# Substitutions in a nanobody designed against a Salmonella protein domain

The target is the alpha amylase C-terminal domain-containing protein from Salmonella enterica.

Target sequence: SNCIAFSRSGTEENPGCVVVLSNGDDGEKTLLLGDNYANKTWRDFLGNRNEHVVTNDQGEATFFCNAGSVSVWVIEDV

Starting nanobody, numbered sequentially along the chain: QVQLQESGGGLVQPGGSLRLSCAASGRTPSVYAQGWFRQAPGKGREFVASIRADDGRTDYTDSVKGRFTISRDNAKNTMYLQMNNLKPEDTATYYCARLDFDLDGGGITFKMHWGQGTQVTVSS

Backbone model:
């Protein structure tokens, strides 16, 4: 698949996000975001994906997007 | 740079209604999506609602479905959250969020912007 991803660092007042893009098939990317993002629950801000993503103790997780689309993951601490 | 300003918060009795506004100012790149999050005292920031700029598709967290409605007024560059049948559990600071994109240097750049928050208090 043709998929790219990147993250934007945030602050405590302005949390960051993870963006995953695909120009073809369904896509996925594993990102290591670091200790500041360990054990966080992320959801797709756009509602294109319904699952939650949980980063591990090292701030690593796999983020998905639908074919030819984008997902934008933001932290949700519920 | 885009700056977001929330308004419309306040104190309301259970069952009441409020309409939150989020006005965007400054440089106006293309908007991809907008939304609302909330943070109750001692809790993390929780997704409430979002709206896509391209087709107007909305999404809501389960606890607000049927009570809250997100909308946009493109002419005023303003997003709204109509909150009906408010409950004490809706008490929180509400933050607007805006995802912009910009075509710069042959690529796409995404940037998330957040407002400063507006307090909603639903007292029993």
């Amino acid at each position: 698949s043709n998929c790219i991803a990147f993250s934007r660092s945030g602050t405590e007042e302005n949390p960051g996000c993870v963006v995953v893009l695909s120009n073809g098939d369904d896509g996925e990317k594993t990102l290591l975001l670091g200790d500041n993002y360990a054990n966080k629950t992320w959801r797709d801000f756009l509602g294109n994906r319904n699952e939650h993503v949980v980063t591990n103790d090292q701030g690593e997780a796999t983020f998905f997007c639908n074919a030819g689309s984008v997902s934008v993951w933001v932290i949700e601490d519920v | 740079q885009v700056q977001l300003q929330e308004s419309g918060g306040g104190l309301v009795q259970p069952g009441g209604s409020l309409r939150l506004s989020c006005a965007a100012s400054g440089r106006t790149p293309s908007v991809y999506a907008q939304g609302w999050f909330r943070q109750a005292p001692g809790k993390g920031r929780e997704f409430v609602a979002s709206i896509r700029a391209d087709d107007g598709r909305t999404d809501y967290t389960d606890s607000v479905k049927g009570r809250f409605t997100i909308s946009r007024d493109n002419a005023k560059n303003t997003m709204y959250l109509q909150m009906n049948n408010l409950k004490p559990e809706d008490t929180a600071t509400y933050y607007c969020a805006r995802l912009d994109f910009d075509l710069d240097g042959g690529g796409i750049t995404f940037k998330m912007h957040w407002g400063q928050g507006t307090q909603v208090t639903v007292s029993s």

Every structure and binding effect described here is computed, and none has been measured.

## Q34F

Q34F would impair recognition of the target. True? True, recognition is predicted to suffer. The substitution trades a polar amide in the binder's CDR1 for an aromatic ring. Neither the starting design nor the mutant has a reliable placement on the target, so no contact explains the decline. The starting design remains the template, the best design so far and the one on which the next mutant is built.

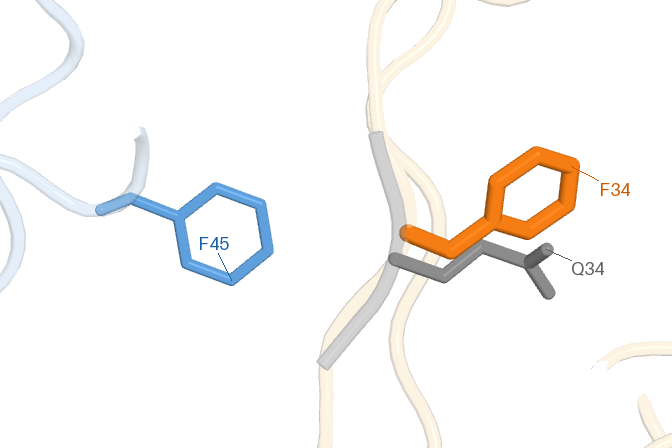
Q34F near target Phe45, with the old side chain gray, the new one orange and target residues blue, as in every close-up. Dashes in these pictures mark polar contacts in a single prediction; the text counts only contacts that most of the models share.

## A33V

Does A33V impair binding to the target? Yes, modelled binding is impaired. Valine adds branched bulk to CDR1, but with both complexes uncertain, we cannot say what that bulk meets. Ala33 stays.

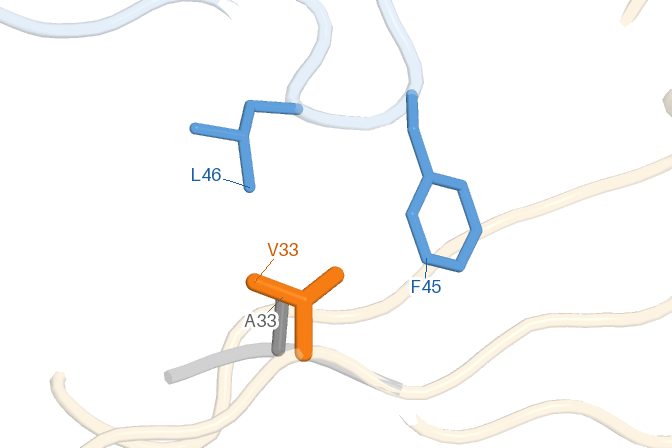
A33V with target Phe45 and Leu46.

## R52Y

Does R52Y disrupt the binder's association with the target? Yes, the computed association is poorer. A flexible, positive side chain in CDR2 becomes a neutral aromatic one. Neither version docks convincingly, which leaves the cause open, and the template keeps Arg52.

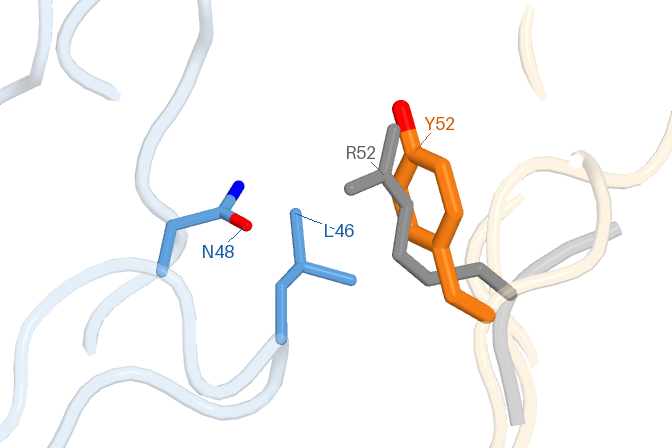
R52Y with target Leu46 and Asn48.

## G35E

Does G35E weaken binding? Yes, according to the prediction. Glutamate brings both size and negative charge to a CDR1 position that had no side chain. Without a trustworthy complex before or after, we cannot tell whether either is responsible. Gly35 is retained.

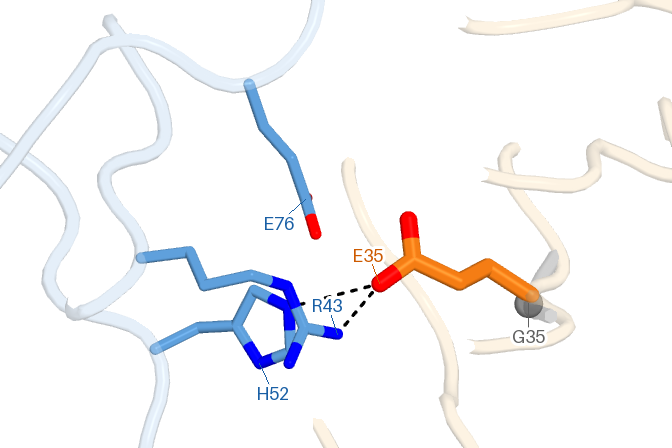
G35E with target Arg43, His52 and Glu76, the old binder laid onto the new pose.

## R52P/L99I

Might the R52P/L99I mutant be expected to bind more poorly? Yes, poorer binding is expected. Proline constrains the CDR2 backbone, while isoleucine moves a side-chain branch closer to the CDR3 backbone. The binding mode is still unresolved, and neither substitution can be blamed individually. Both are dropped.

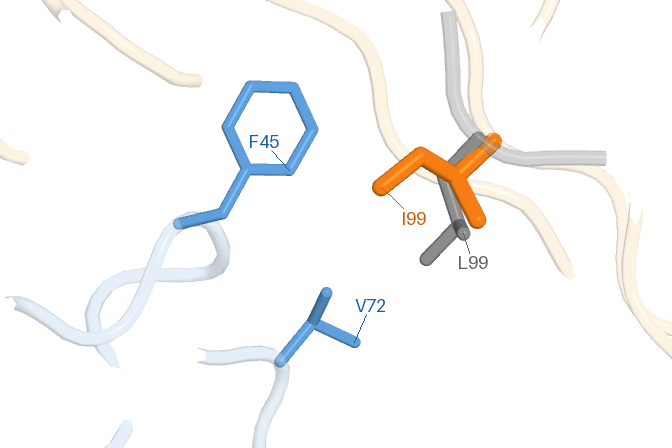
L99I with target Phe45 and Val72.

## Y32G/M112F

Y32G/M112F would impair recognition of the target. True? Not true; predicted recognition improves greatly, and a well-defined complex appears. The binder's new Phe112, in CDR3, lies against target Phe45, Val72 and Val74. Gly32, in CDR1, only grazes target Leu46.

A rigid, nonpolar ring plausibly suits that hydrophobic patch better than flexible methionine, and removing tyrosine may make room beside Leu46. Since the substitutions arrive together, we cannot divide the credit. This mutant becomes the template.

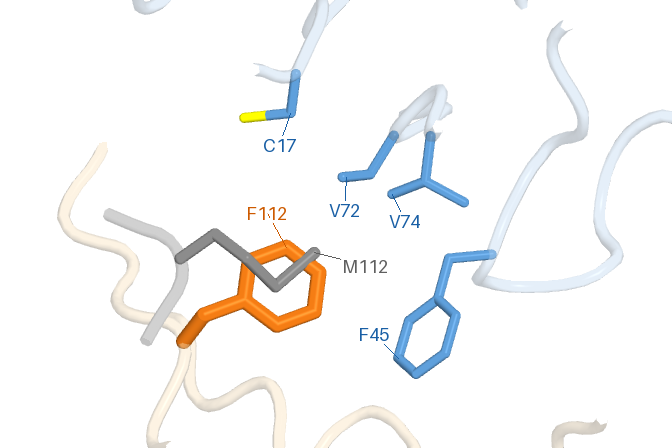
M112F with target Cys17, Phe45, Val72 and Val74.

## I108G

Does I108G impair binding to the target? Yes, binding is predicted to weaken. In the template, Ile108 of CDR3 rests on Leu21, a strand residue of the target. Glycine makes no consistent contact there. The likely cost is the loss of hydrophobic packing, perhaps along with a floppier loop, so Ile108 stays.

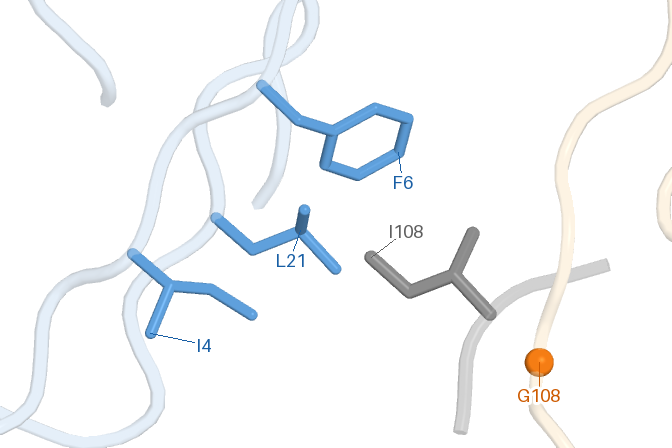
I108G with target Ile4, Phe6 and Leu21.

## F112Y

Does F112Y disrupt association with the target? Yes, the modelled association is severely disrupted. The binder's Phe112 sits on target Phe45, Val72 and Val74, whereas the tyrosine mutant has no dependable placement at all. The only addition is a hydroxyl group, which needs space and a hydrogen-bond partner. This nonpolar patch may offer neither. The template keeps Phe112.

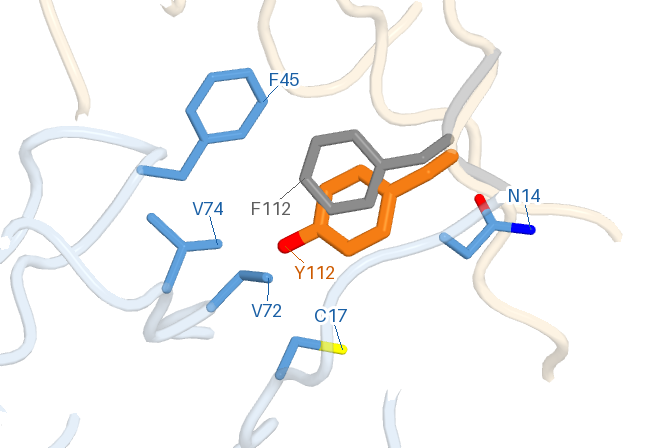
F112Y with target Asn14, Cys17, Phe45, Val72 and Val74.

## G32T

Does G32T weaken binding? No, predicted binding looks about the same. Threonine makes fuller contact with target Leu46 than glycine does. Elsewhere, the binder's Arg52 stops packing on Leu46, and its Arg57 comes to rest on target Gly47. These changes may roughly cancel. A modest side chain seems tolerated here but brings no clear benefit, so Gly32 remains.

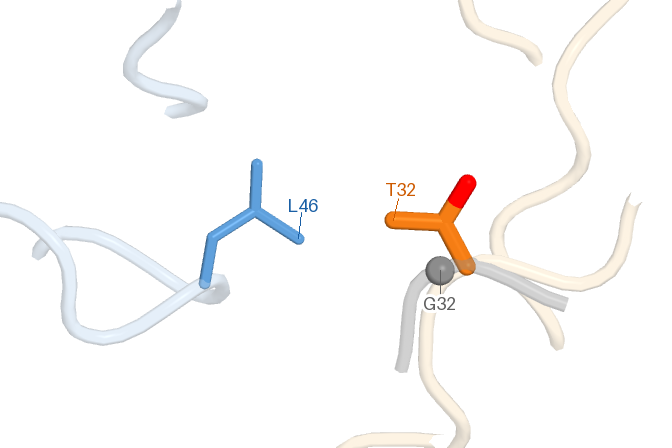
G32T with target Leu46.

## F110S

Might the F110S mutant be expected to bind more poorly? Yes, much poorer binding is expected. Phe110 of CDR3 covers Phe6 and Val19 on the target's strands, and with serine the complex can no longer be modelled with confidence. A small, polar side chain presumably leaves that hydrophobic surface uncovered. Phe110 is kept.

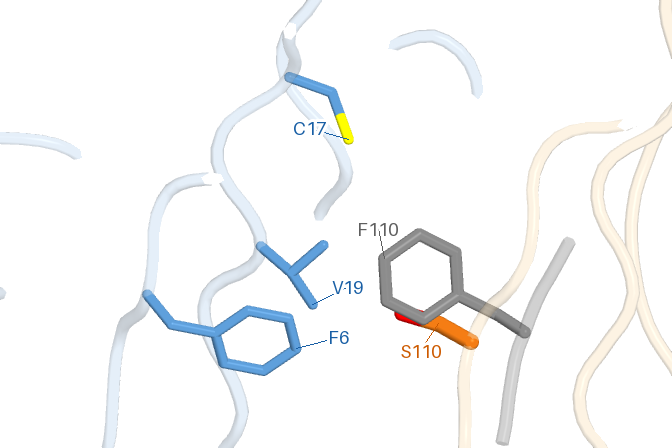
F110S with target Phe6, Cys17 and Val19.

## F112V

F112V would impair recognition of the target. True? True, computed recognition falls sharply. The packing on target Phe45, Val72 and Val74 gives way to an uncertain complex. Valine is hydrophobic, but probably too short to span this patch. Taken with the tyrosine result, this suggests that binder position 112 needs both the reach of a ring and a nonpolar tip. The template is unchanged.

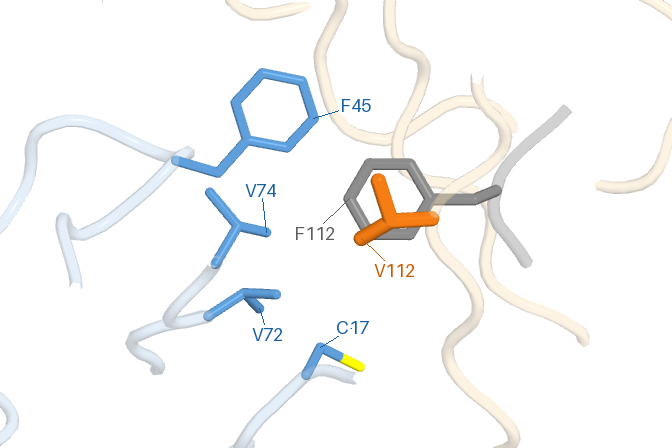
F112V with target Cys17, Phe45, Val72 and Val74.

## G32I

Does G32I impair binding to the target? Yes, the prediction is far worse. Glycine just brushes target Leu46, and the isoleucine mutant has no settled binding mode. Threonine is tolerated and is also branched next to the backbone, so branching alone is an unlikely cause. Isoleucine's greater size or lack of a polar group may matter instead. Gly32 stays.

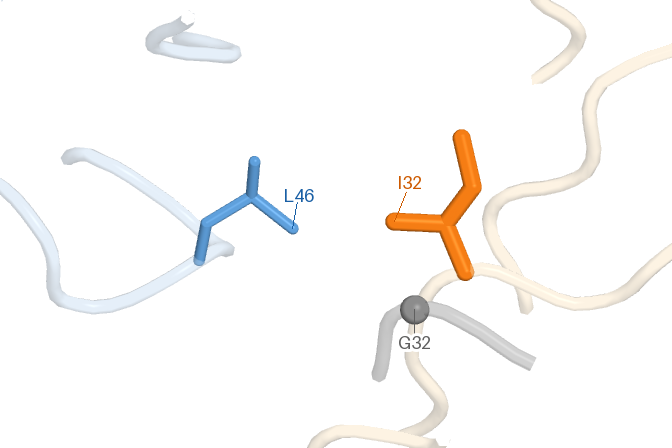
G32I with target Leu46.

## F101Y

Does F101Y disrupt association with the target? No, association is predicted to improve. Phe101 in CDR3 packs against target Leu46; tyrosine keeps that contact and also reaches target Val70. In the binder's framework, Phe47 gains a backbone-to-backbone hydrogen bond with target Asp77.

The same added hydroxyl that is costly at position 112 is thus accommodated here. No hydrogen bond from it to the target is seen, so the gain may come from broader packing and a small shift in how the binder sits. This mutant becomes the template.

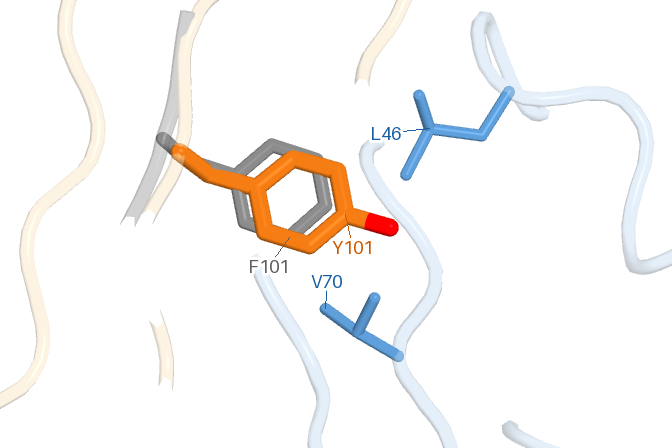
F101Y with target Leu46 and Val70.

## G32I with Tyr101 in place

Does G32I weaken binding in this template? Yes, by a large predicted margin. This time the complex is defined: Ile32 packs on target Leu46, which glycine hardly reaches, and the binder's Ser50 gains a hydrogen bond to the backbone of target Phe45. However, the binder's Arg52 loses its packing on Leu46, and its Phe47 and Thr61 lose their hydrogen bonds to the backbone of target Asp77.

Isoleucine may wedge the binder out of position, so that a closer local contact costs others farther away. The template keeps glycine.

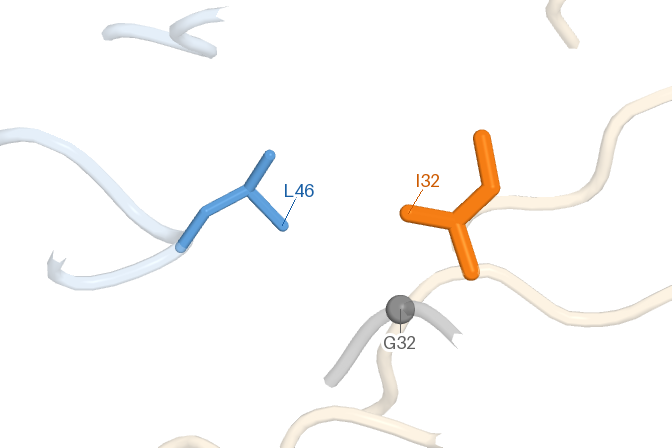
G32I in the Tyr101 template, with target Leu46.

## S50D/L103R

Might the S50D/L103R mutant be expected to bind more poorly? Yes, far poorer binding is expected, and its placement becomes unreliable. In the template, Ser50 of CDR2 lies against target Phe45, while Leu103 of CDR3 has no lasting contact with the target. Burying a carboxylate beside a phenyl ring is a plausible penalty, but arginine could also disturb CDR3, and this mutant cannot separate the two. Neither substitution is carried forward.

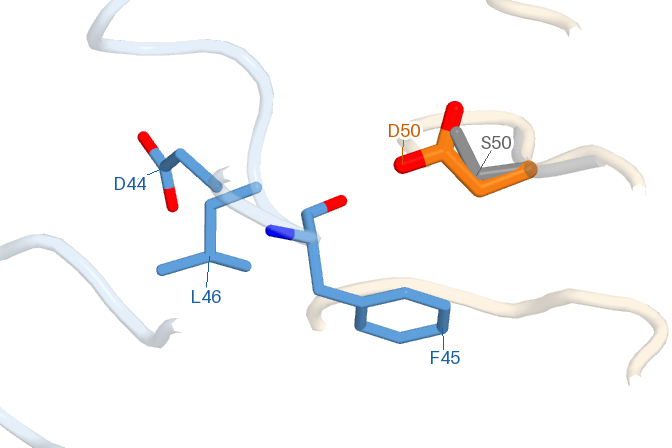
S50D with target Asp44, Phe45 and Leu46, the mutant laid onto the earlier design's pose.

## G35S

G35S would impair recognition of the target. True? True, predicted recognition is greatly impaired. The binder's Gly35 makes only glancing contact with target Phe45, yet with serine no convincing complex remains. There may be no room for a side chain, or the binder's own fold may favor glycine. Either reading also fits the earlier decline with glutamate. Gly35 stays.

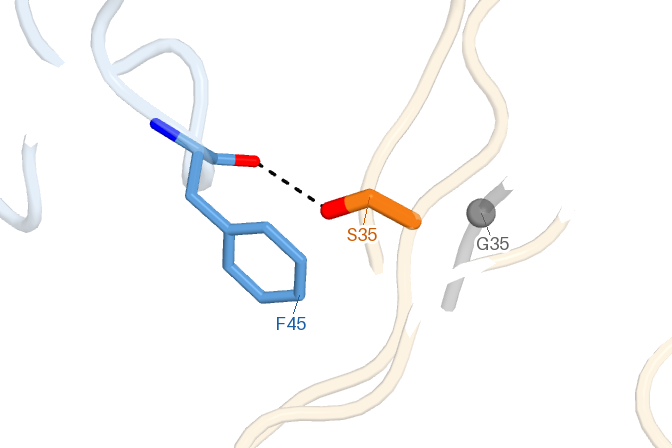
G35S with target Phe45.

## D59L

Does D59L impair binding to the target? No, it improves modelled binding. Asp59 in CDR2 forms a salt bridge with target Arg43, and leucine packs against that arginine instead. The framework's contacts shift too: binder Phe37 meets target Pro15, binder Arg38 meets target Asp77, and binder Gln39 hydrogen-bonds to the backbone of target Glu12. Binder Glu46 loses its contact with target Glu76.

A salt bridge must repay the cost of stripping water from its charges, and arginine also offers a nonpolar stalk to lean on. That, together with the framework's new contacts, may explain the gain. This mutant becomes the template.

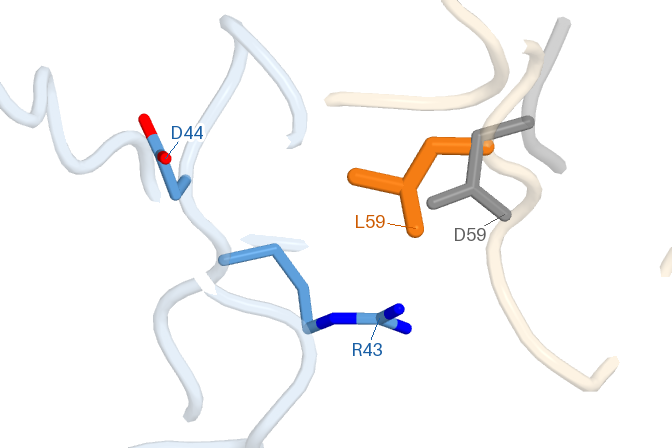
D59L with target Arg43 and Asp44.

## A33E

Does A33E disrupt association with the target? Yes, the computed association is badly disrupted. The binder's Ala33 packs on target Phe45, and the glutamate mutant cannot be placed with confidence. A longer, charged side chain probably fits poorly against that ring. Valine also fares worse in the starting design, which hints that size matters as well as charge. Ala33 is retained.

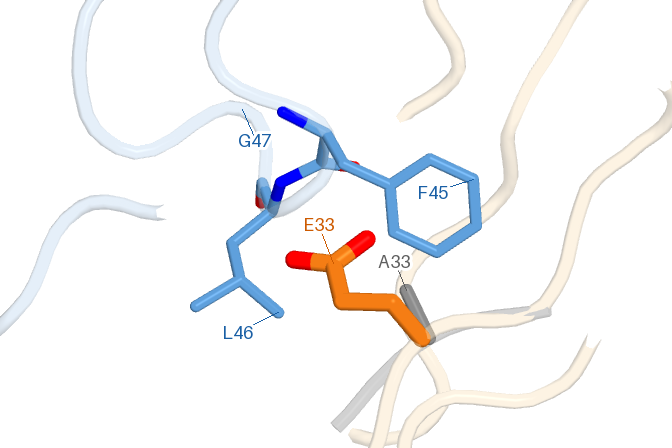
A33E with target Phe45, Leu46 and Gly47, the mutant laid onto the earlier design's pose.

## R52Y/F110W

Does R52Y/F110W weaken binding? Yes, the predicted loss is large. In this template, Phe110 spreads across target Phe6, Val19, Leu21, Val70 and Val72. Tryptophan keeps only Val70 from that set and touches Leu46 instead. Tyr52 still packs on target Leu46 but lacks arginine's hydrogen bond to target Asn48.

The binder's Arg57 gains hydrogen bonds to Asn48 and the Leu46 backbone. Meanwhile, binder Phe37, Gln39 and Tyr101 lose their contacts with target Pro15, Glu12 and Leu46, respectively. The larger ring may not fit where phenylalanine sits, but either substitution could contribute to the decline. Both are dropped.

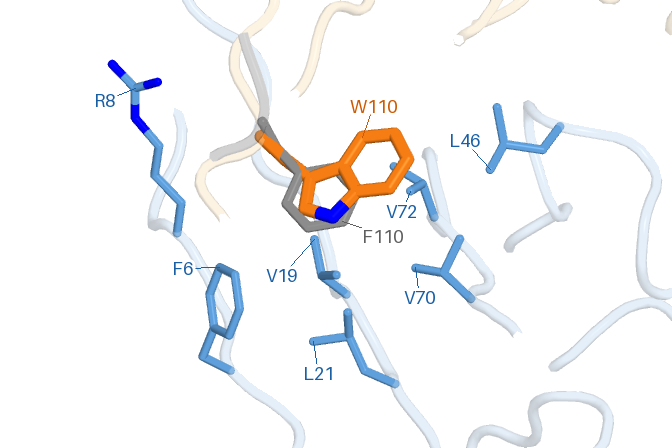
F110W with target Phe6, Arg8, Val19, Leu21, Leu46, Val70 and Val72.

## The resulting design

The best design carries Y32G/D59L/F101Y/M112F. It is predicted to bind far better than the starting nanobody, and its interface is modelled with confidence.

Final sequence: QVQLQESGGGLVQPGGSLRLSCAASGRTPSVGAQGWFRQAPGKGREFVASIRADDGRTLYTDSVKGRFTISRDNAKNTMYLQMNNLKPEDTATYYCARLDYDLDGGGITFKFHWGQGTQVTVSS

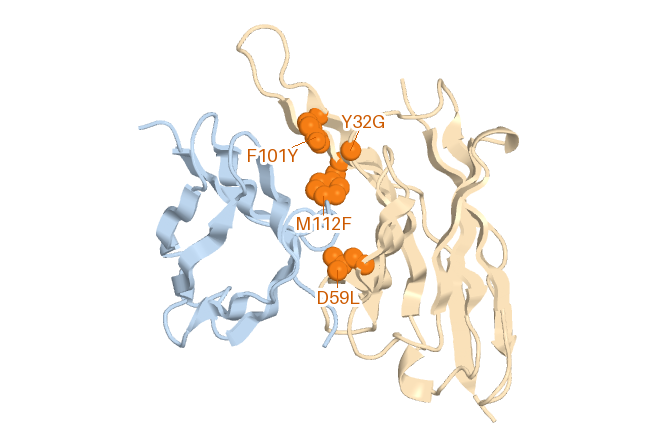
The whole final complex, with the target pale blue, the binder pale orange and the side chains that differ from the start as orange spheres.

## What does this target want from a binder?

The predictions favor close hydrophobic coverage of the target's strands and of its loop residues Phe45 and Leu46. CDR3 supplies much of this. Phe112 covers target Phe45, Val72 and Val74, while Phe110 covers the surface from target Phe6 to Val72. Phenylalanine is the preferred residue among those tried at both positions. Around them, binder Ile108 meets target Leu21, Leu99 lies on target Phe45, Leu46 and Val72, and Tyr101 spans target Leu46 and Val70.

Where CDR1 approaches target Phe45 and Leu46, the models favor small residues: Ala33, Gly35, and glycine or threonine at position 32. In CDR2, they prefer leucine to aspartate against target Arg43, and the best design retains Ser50 against target Phe45 and Arg52 hydrogen-bonded to target Asn48.

The framework also takes part, although its residues are not varied here. Binder Phe37 and Phe47 extend the cover over target Phe45 and Val74, and Phe47 pairs with the backbone of target Ile75 and Asp77. Binder Arg38 forms a salt bridge with Asp77, while Gln39, Arg45 and Trp114 hydrogen-bond to the target loop from Glu12 to Asn14.

The predictions argue against shrinking the CDR3 side chains at 108, 110 and 112, adding a hydroxyl at 112, enlarging 33 or 35, placing isoleucine at 32, or bringing negative charge against target Phe45. They favor substitutions that extend the packing while preserving the hydrogen bonds at the edges of the interface.